Side-chain replacements in an antibody Fv against Jannaschia peptide methionine sulfoxide reductase

The starting design was an antibody Fv modelled against peptide methionine sulfoxide reductase from Jannaschia. All structures and binding effects here were computed, and experiments would be needed to confirm them.

Target sequence: MTDAETVSAALHDLPLGTFRTEVAGVDWIVTRTLFSRGASEKLVARALDGSDYISFNLYRLDRGPLLKPCEMPRAKVVAFMADLVQRR

Starting heavy and light chains: VH: QVQLVQSGAEVKKPGASVKVSCKASGYSSTTRAVNWMRQAPGQGLEWMGWINIRDRFTKYADKFQGRVTFTLDTSISTAYMELSRLRSDDTAVYYCARFPGSRNLKEYWGQGTLVTVSS VL: DVVMTQSPLSLPVTLGQPASISCRSSQSLSDELGIILLHWYLQKPGQSPQLLIYKLSNRYSGVPDRFSGSGSGTDFTLKISRVEAEDVGVYYCMQLFYLPWTFGQGTKLEIK

The predicted pose of the binder on its target:
């Protein structure tokens, strides 16, 4: 599975809107937003200690999902999503 | 108890670069970010950005993007801020700080480093 | 960028009287979880800023209970129930909700 496919699948297990969760011993606020009737979505997450954040768009295209981090490396987004899913 | 000790005051000419150090002494967690702020004489505080200690991911305020670099030397518990292509309006006291986290509610600020940019 | 606007910018106060400092954000800092990452700092003359109130209303360690923070949405307030001589300095609000993190322009508190 590509990184984009893994992240796309992990997103389906999350609530829409804003929720609080713990990731790697740190509390986070996460906001998941859908656009275009689910054809794209954005996730923004913020560490409550002010030490970190995650922001990315995911587009569901005919040829497969496309993962677009906003301001951080792709590997950072993938690691965060893996940690988030494992907490569940 | 943690203390953040910054390097001494610097006088620079326009166009030069400056590198300010921020050394943590005492016990400290490496899972926190180091934040950098500045304060021009007689003015308020301005956030410049942060560096995550664990993965070294940096966030720079847009105003400084392209001119500022944050680095770490974890072997000596020291963070650095380098600002290039200095201009007179970069004259300020520069602060490093560690903000409170979920488990550690303590906040630490360095004593400040005056950087003067003059012709 | 979220602009933080403080009022007043200069606050002369009689010793022992209450003081109130307003901070207004250009965007709402409230979310559906009710967590507001807004801090208050005091910078005493010749010193680094020191944290007074974090996450809207929580007093930092060692901060006297005469300091309190409150607010919602775009309007936030720091109150000092009885001003003491050691309270002299410049007060800043800071939001850590939207990047870039931004400070208010400061309120200079002084004893008349």
């Amino acid at each position: 599975m590509t990184d984009a496919e893994t992240v796309s699948a992990a997103l389906h297990d999350l609530p829409l809107g804003t929720f609080r969760t713990e990731v790697a011993g740190v509390d986070w606020i996460v906001t998941r937003t859908l656009f275009s009737r689910g054809a794209s979505e954005k996730l923004v997450a913020r560490a409550l200690d002010g030490s970190d954040y995650i922001s990315f768009n995911l587009y569901r295209l005919d040829r497969g999902p496309l993962l677009k981090p906003c301001e951080m490396p792709r590997a950072k987004v993938v690691a965060f999503m893996a940690d988030l899913v494992q907490r569940r | 108890q943690v203390q953040l000790v910054q390097s001494g005051a610097e006088v620079k000419k326009p166009g030069a670069s400056v590198k300010v150090s921020c050394k943590a002494s005492g016990y400290s967690s490496t899972t926190r970010a180091v934040n950098w702020m500045r304060q021009a004489p007689g003015q308020g505080l301005e956030w410049m950005g942060w560096i995550n200690i664990r993965d070294r991911f940096t966030k720079y305020a847009d105003k400084f993007q392209g001119r500022v670099t944050f680095t770490l030397d974890t072997s000596i518990s020291t963070a650095y801020m380098e600002l290039s292509r200095l201009r007179s309006d970069d004259t300020a006291v520069y602060y490093c700080a560690r903000f409170p986290g979920s488990r550690n509610l303590k906040e630490y600020w360095g004593q400040g480093t005056l950087v003067t940019v003059s012709s | 960028d979220v602009v933080m606007t403080q009022s007043p910018l200069s606050l002369p106060v009689t010793l022992g009287q209450p003081a109130s400092i307003s901070c207004r954000s250009s965007q709402s800092l409230s979310d559906e979880l009710g967590i507001i990452l807004l801090h208050w700092y005091l910078q005493k003359p010749g010193q680094s800023p020191q944290l007074l109130i974090y996450k809207l209303s929580n007093r930092y360690s060692g901060v006297p209970d005469r300091f309190s923070g409150s607010g919602s949405g775009t309007d936030f307030t720091l109150k000092i129930s009885r001003v003491e001589a050691e309270d002299v300095g410049v007060y800043y609000c800071m939001q850590l909700f939207y990047l870039p993190w931004t400070f208010g322009q400061g309120t200079k508190l002084e004893i008349k």

Residues are numbered sequentially along each chain. Heavy Ala33 rested on target Ser51, heavy Trp50 covered target Ser51 through Tyr53, and heavy Asn52 hydrogen-bonded to target Asp52. Heavy Phe57 lay against target Glu71, Met72, Pro73 and Lys76. Salt bridges joined heavy Asp55, Lys59 and Arg103 to target Lys76, Glu71 and Glu22, respectively.

Light Glu32, Leu33 and Ile35 together covered target Thr18 through Arg20, Ile29 and Leu48. Light Leu99 leaned on target Tyr53, and light Trp101 on target Gly50.

1. Changing heavy lysine 59 to glutamine made computed binding go down. The lysine had formed a salt bridge with target Glu71, which a neutral amide cannot reproduce. The variant could not be placed reliably on the target, so the lost charge pairing was only a likely cause.

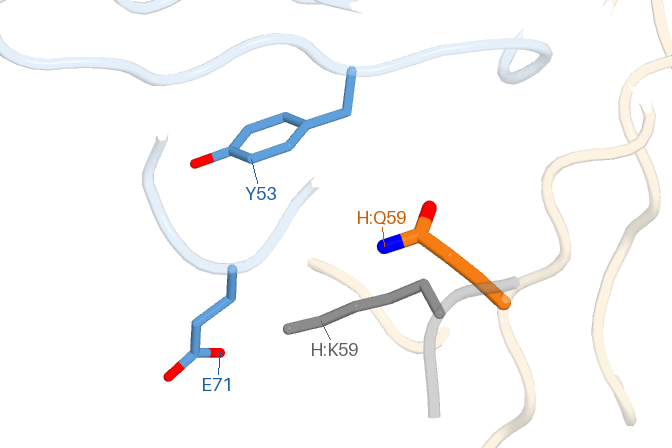
Heavy lysine 59 to glutamine near target Tyr53 and Glu71, with the old side chain gray, the new one orange and target residues blue. Dashes in these pictures mark polar contacts in a single prediction; a bond that most other predictions lack is treated as absent in the text.

2. Heavy phenylalanine 57 to aspartate, together with heavy serine 102 to glutamate, ranked lower than the starting design. The ring had covered the target patch around Met72 and Pro73, while the serine had only grazed target Val26, Asp27 and Asp49. Putting a charge on a partly nonpolar patch may have been costly, but no dependable pose emerged and the two effects could not be separated.

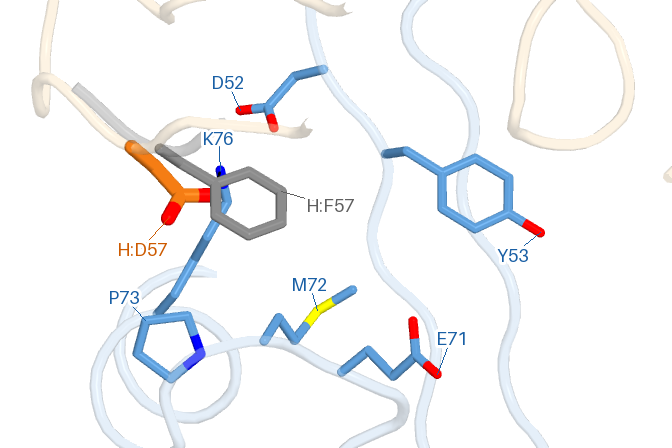
Heavy phenylalanine 57 to aspartate beside target Glu71, Met72, Pro73 and Lys76.

3. With heavy phenylalanine 57 to glutamine, computed binding went down sharply. A flexible amide was probably a poor substitute, in this design, for the flat ring against target Met72, Pro73 and Lys76. The glutamine's own contacts remained uncertain.

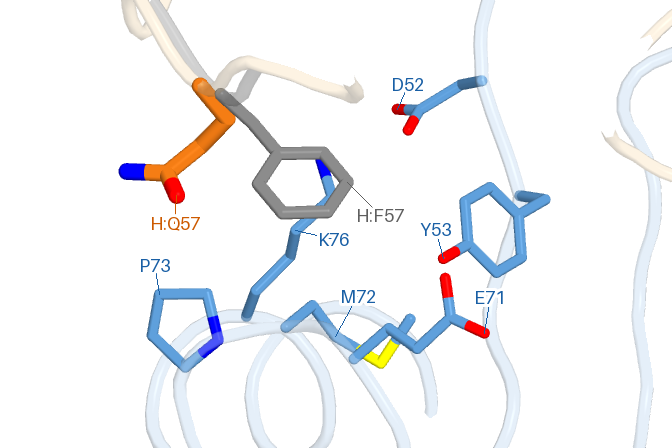
Heavy phenylalanine 57 to glutamine, laid onto the earlier design's pose, near target Met72, Pro73 and Lys76.

4. The replacement of heavy phenylalanine 57 to tyrosine ranked about level with the running best and was not kept. The new ring still lay on target Pro73 and Lys76 but no longer on Glu71 and Met72. Elsewhere, heavy Arg54 gained a salt bridge to target Asp83, while light Lys55 came near the similarly charged target Arg20. Retaining an aromatic ring seemed to preserve enough of the fit.

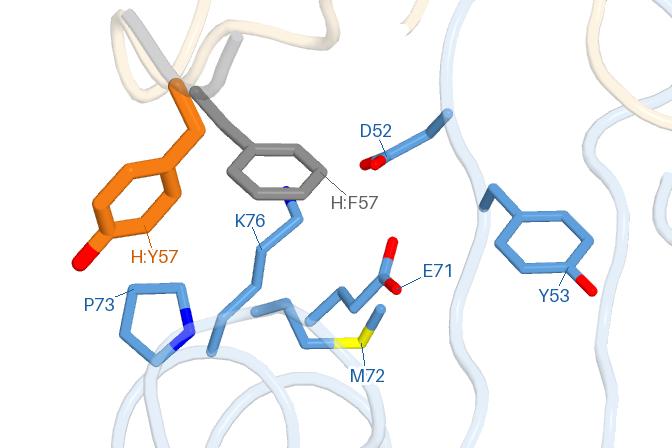
Heavy phenylalanine 57 to tyrosine with target Glu71, Met72, Pro73 and Lys76.

5. Light glutamate 32 to aspartate left computed binding essentially unchanged. The shorter side chain lost its hydrogen bond to target Thr18 and hardly reached that residue. Some packing by heavy Phe57 and light Leu33 and Ile35 also disappeared, while light Leu99 gained contact with target Arg46. The hydrogen bond appeared dispensable, and the starting design remained the running best.

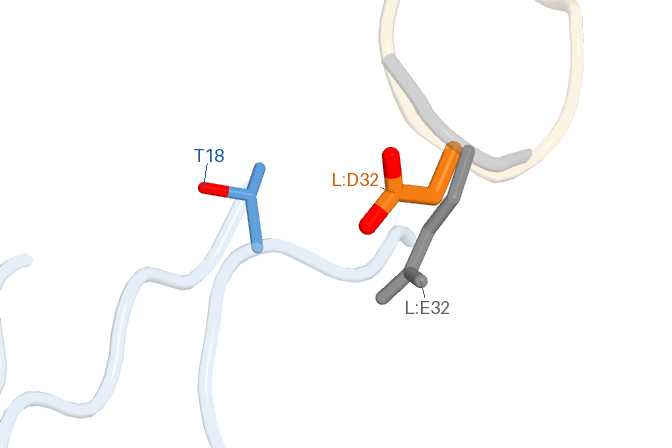
Light glutamate 32 to aspartate beside target Thr18, with the old binder laid onto the new pose.

6. The variant carrying heavy glycine 101 to tyrosine ranked lower. The glycine had made only glancing contact with target Asp49, and the tyrosine could not be positioned with confidence. A large ring may have crowded the site, or the loop may have needed glycine's backbone freedom.

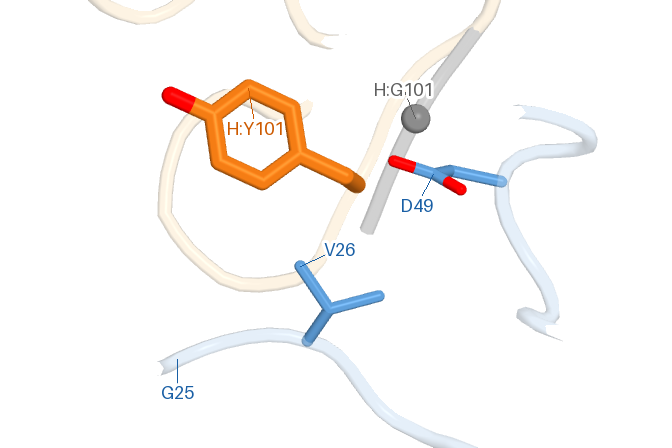
Heavy glycine 101 to tyrosine near target Gly25, Val26 and Asp49.

7. On changing heavy asparagine 52 to tyrosine, computed binding went down steeply. The compact amide had hydrogen-bonded to target Asp52. A much longer aromatic side chain probably could not make that bond in the same space, although there was no trustworthy pose to show this.

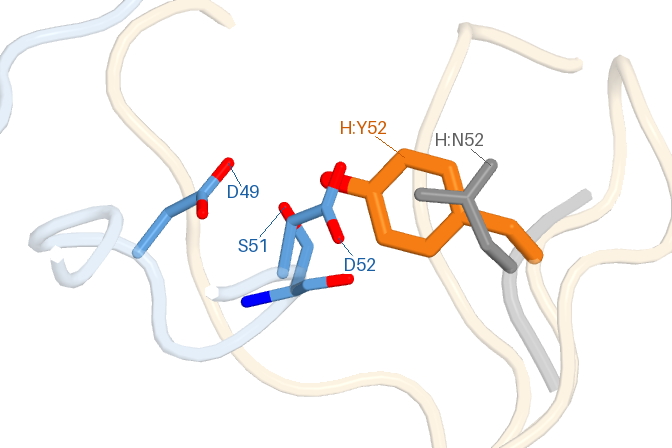
Heavy asparagine 52 to tyrosine, laid onto the earlier design's pose, with target Asp49, Ser51 and Asp52.

8. Heavy phenylalanine 57 to serine ranked lower, leaving the starting design as the running best. Serine is too small to cover the ring's footprint on target Glu71, Met72, Pro73 and Lys76, which plausibly mattered in this background. Its placement was unresolved, and the contacts did not explain why it cost less than glutamine.

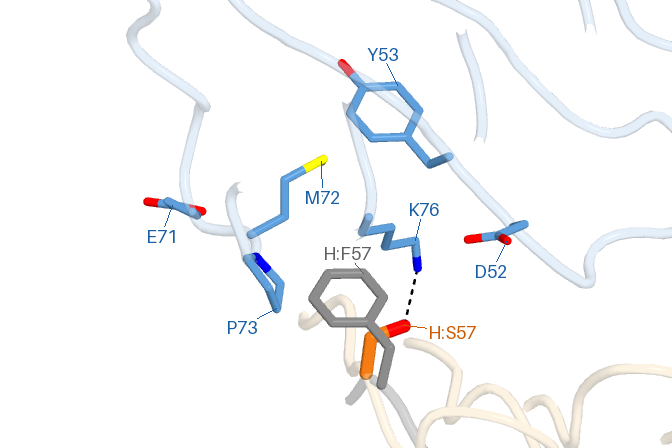
Heavy phenylalanine 57 to serine near target Glu71, Met72, Pro73 and Lys76.

9. When heavy aspartate 55 to glutamate was paired with light phenylalanine 97 to tryptophan, computed binding went down. The aspartate had bridged to target Lys76 while close to the negative target Asp52, and the phenylalanine had just brushed target Arg46. Both replacements kept their chemical class but added size, which may have disturbed the fit. The new contacts were uncertain, and neither replacement could be blamed individually.

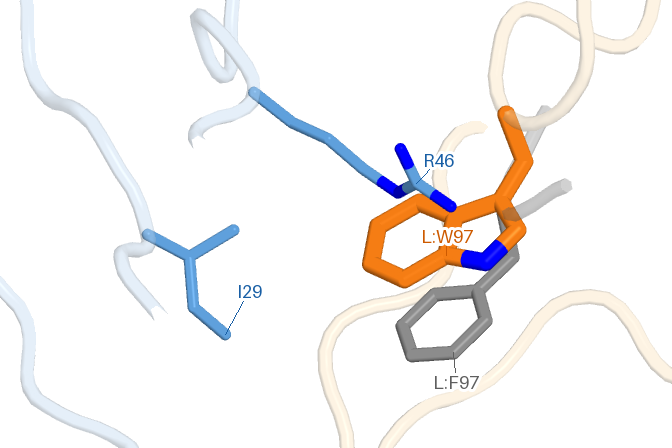
Light phenylalanine 97 to tryptophan beside target Ile29 and Arg46.

10. Changing heavy arginine 32 to glycine made computed binding go up, and this variant became the running best. The arginine had only skimmed target Asp49, and the glycine was similarly marginal against target Asp49 and Ser51. The gains lay elsewhere: heavy Arg54 formed a salt bridge with target Asp83, and light Trp101 hydrogen-bonded to the backbone of target Gly50. Removing a bulky, little-used side chain may have let the loops settle differently.

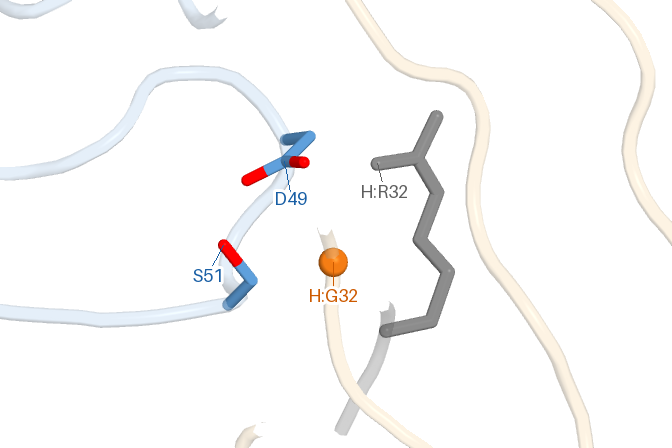
Heavy arginine 32 to glycine near target Asp49 and Ser51.

11. Light aspartate 31 to serine ranked higher and was carried forward with heavy Gly32. Both side chains made only faint contact with target Ile29, so the contacts did not explain the gain. One possibility was that a neutral hydroxyl was easier than a charge to accommodate beside a hydrophobic residue.

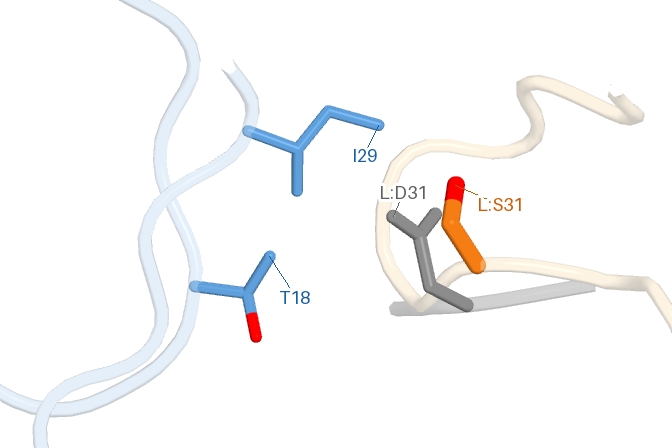
Light aspartate 31 to serine with target Thr18 and Ile29.

12. Combining heavy phenylalanine 57 to serine with heavy arginine 103 to lysine left the ranking about the same, and the pair was not kept. The serine gave up target Met72 and Pro73 but touched and hydrogen-bonded to target Lys76, while the lysine preserved the salt bridge to target Glu22. Heavy Trp50, Arg54 and Ser102 gained contacts with target Gly50, Ala24 and Asp27, respectively. These may have offset the missing ring, but the difference from variant 8 could have come from the lysine or from the replacements already adopted.

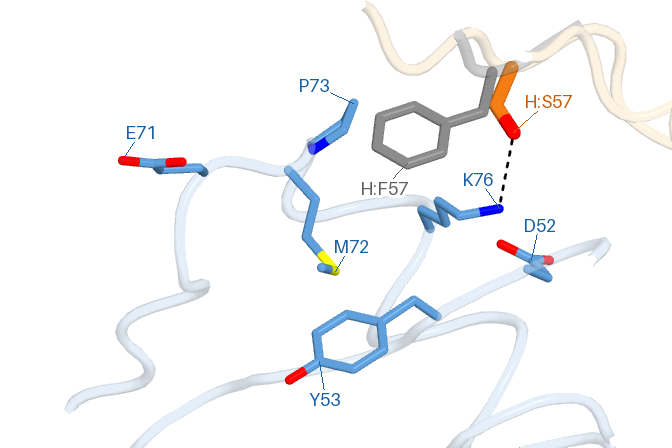
Heavy phenylalanine 57 to serine beside target Met72, Pro73 and Lys76.

13. With heavy serine 102 to glutamate and heavy arginine 103 to lysine, computed binding went up, and both entered the running best. The serine had lain against target Asp27 and hydrogen-bonded to its backbone. The longer glutamate rested on target Arg20, Asp27 and Leu48 and formed a salt bridge with that arginine, while the lysine stayed paired with target Glu22. Matching both target charges was a plausible reason for the gain, though neither replacement was tested alone. The same glutamate had appeared in the lower-ranked variant 2, so any benefit was not assured in other combinations.

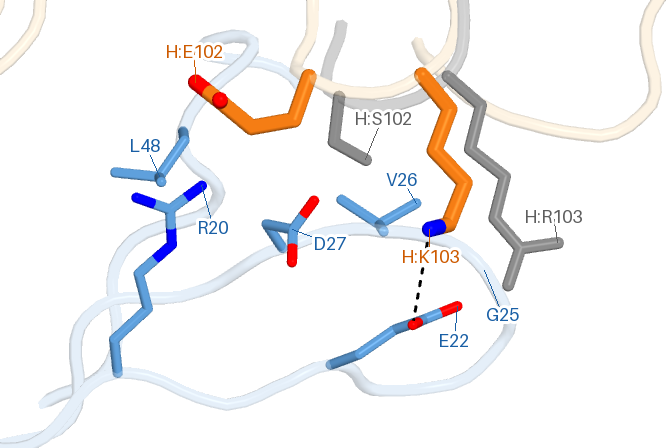
Heavy serine 102 to glutamate and heavy arginine 103 to lysine among target Arg20, Glu22, Asp27 and Leu48.

14. The replacement of light tryptophan 101 to histidine ranked higher and was retained. Like tryptophan, histidine offers a ring NH, and it kept both the packing and the backbone hydrogen bond at target Gly50. Heavy Trp50 now also bonded to that backbone, light Phe97 met target Ile29, and light Tyr98 met target Arg46. The smaller ring may have allowed its neighbours to approach more closely.

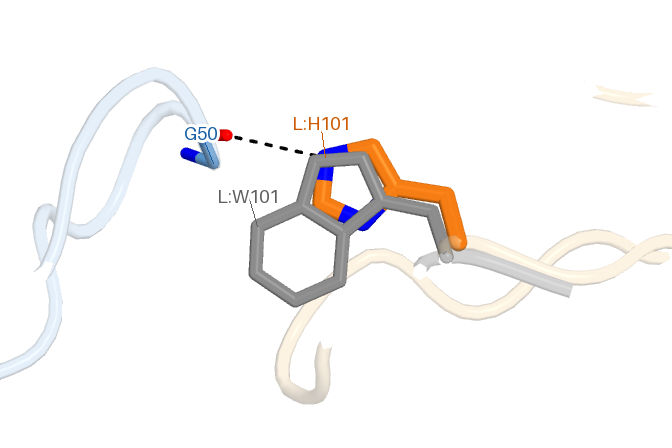
Light tryptophan 101 to histidine at target Gly50.

15. Heavy aspartate 55 to tyrosine ranked far lower, and the running best stood. The tyrosine lay against target Ala79, Phe80 and Asp83, hydrogen-bonded to Asp83 and removed the like-charge pairing with target Asp52. However, the salt bridge to target Lys76 was gone. So were the hydrogen bond from heavy Trp50 to target Gly50, the packing of heavy Phe57 on target Met72, and a salt bridge from heavy Lys103 to target Asp27. These losses apparently outweighed the new contacts.

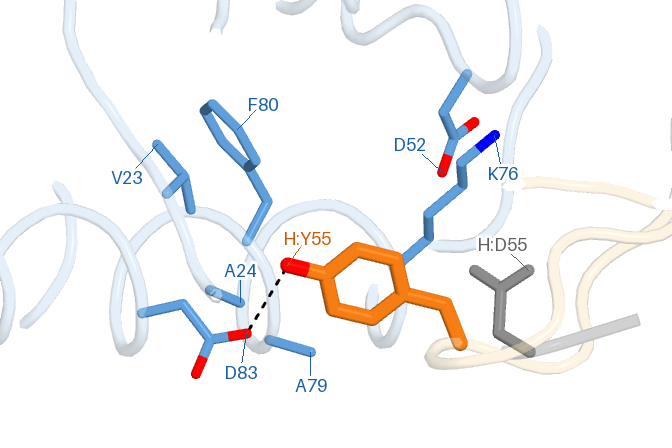
Heavy aspartate 55 to tyrosine among target Asp52, Lys76, Ala79, Phe80 and Asp83.

The best design overall was variant 14, which ranked far higher than the start and had a confidently predicted interface. It carried heavy Gly32, Glu102 and Lys103 with light Ser31 and His101.

Final heavy and light chains: VH: QVQLVQSGAEVKKPGASVKVSCKASGYSSTTGAVNWMRQAPGQGLEWMGWINIRDRFTKYADKFQGRVTFTLDTSISTAYMELSRLRSDDTAVYYCARFPGEKNLKEYWGQGTLVTVSS VL: DVVMTQSPLSLPVTLGQPASISCRSSQSLSSELGIILLHWYLQKPGQSPQLLIYKLSNRYSGVPDRFSGSGSGTDFTLKISRVEAEDVGVYYCMQLFYLPHTFGQGTKLEIK

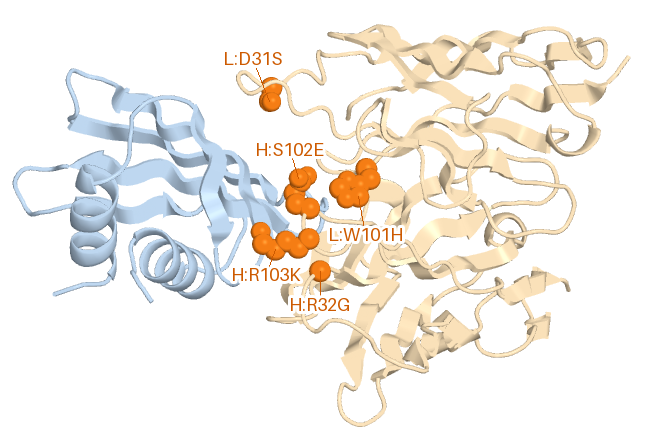
The whole final complex, with the target pale blue, the binder pale orange and side chains that differ from the start as orange spheres.

For this target, the predictions favored a close fit around its Gly50 to Tyr53 stretch. That came from an aromatic heavy Trp50, a compact hydrogen-bonding heavy Asn52, and a small ring at light His101 that reached the target backbone. Near target Lys76, they favored a short acid at heavy 55 and an aromatic ring at heavy 57, where serine was tolerated in only one combination. Heavy Glu102 and Lys103 together complemented target Arg20, Glu22 and Asp27. Light Leu33, Ile35, Leu37, Phe97 and Tyr98 supplied packing around target Ile29, Arg46 and Leu48.

At the margins, the predictions preferred small, neutral residues at heavy 32 and light 31. They also preferred lysine to glutamine at heavy 59, although its salt bridge was absent from the final model. They disfavored tyrosine at heavy 52, 55 and 101, and glutamine at heavy 57.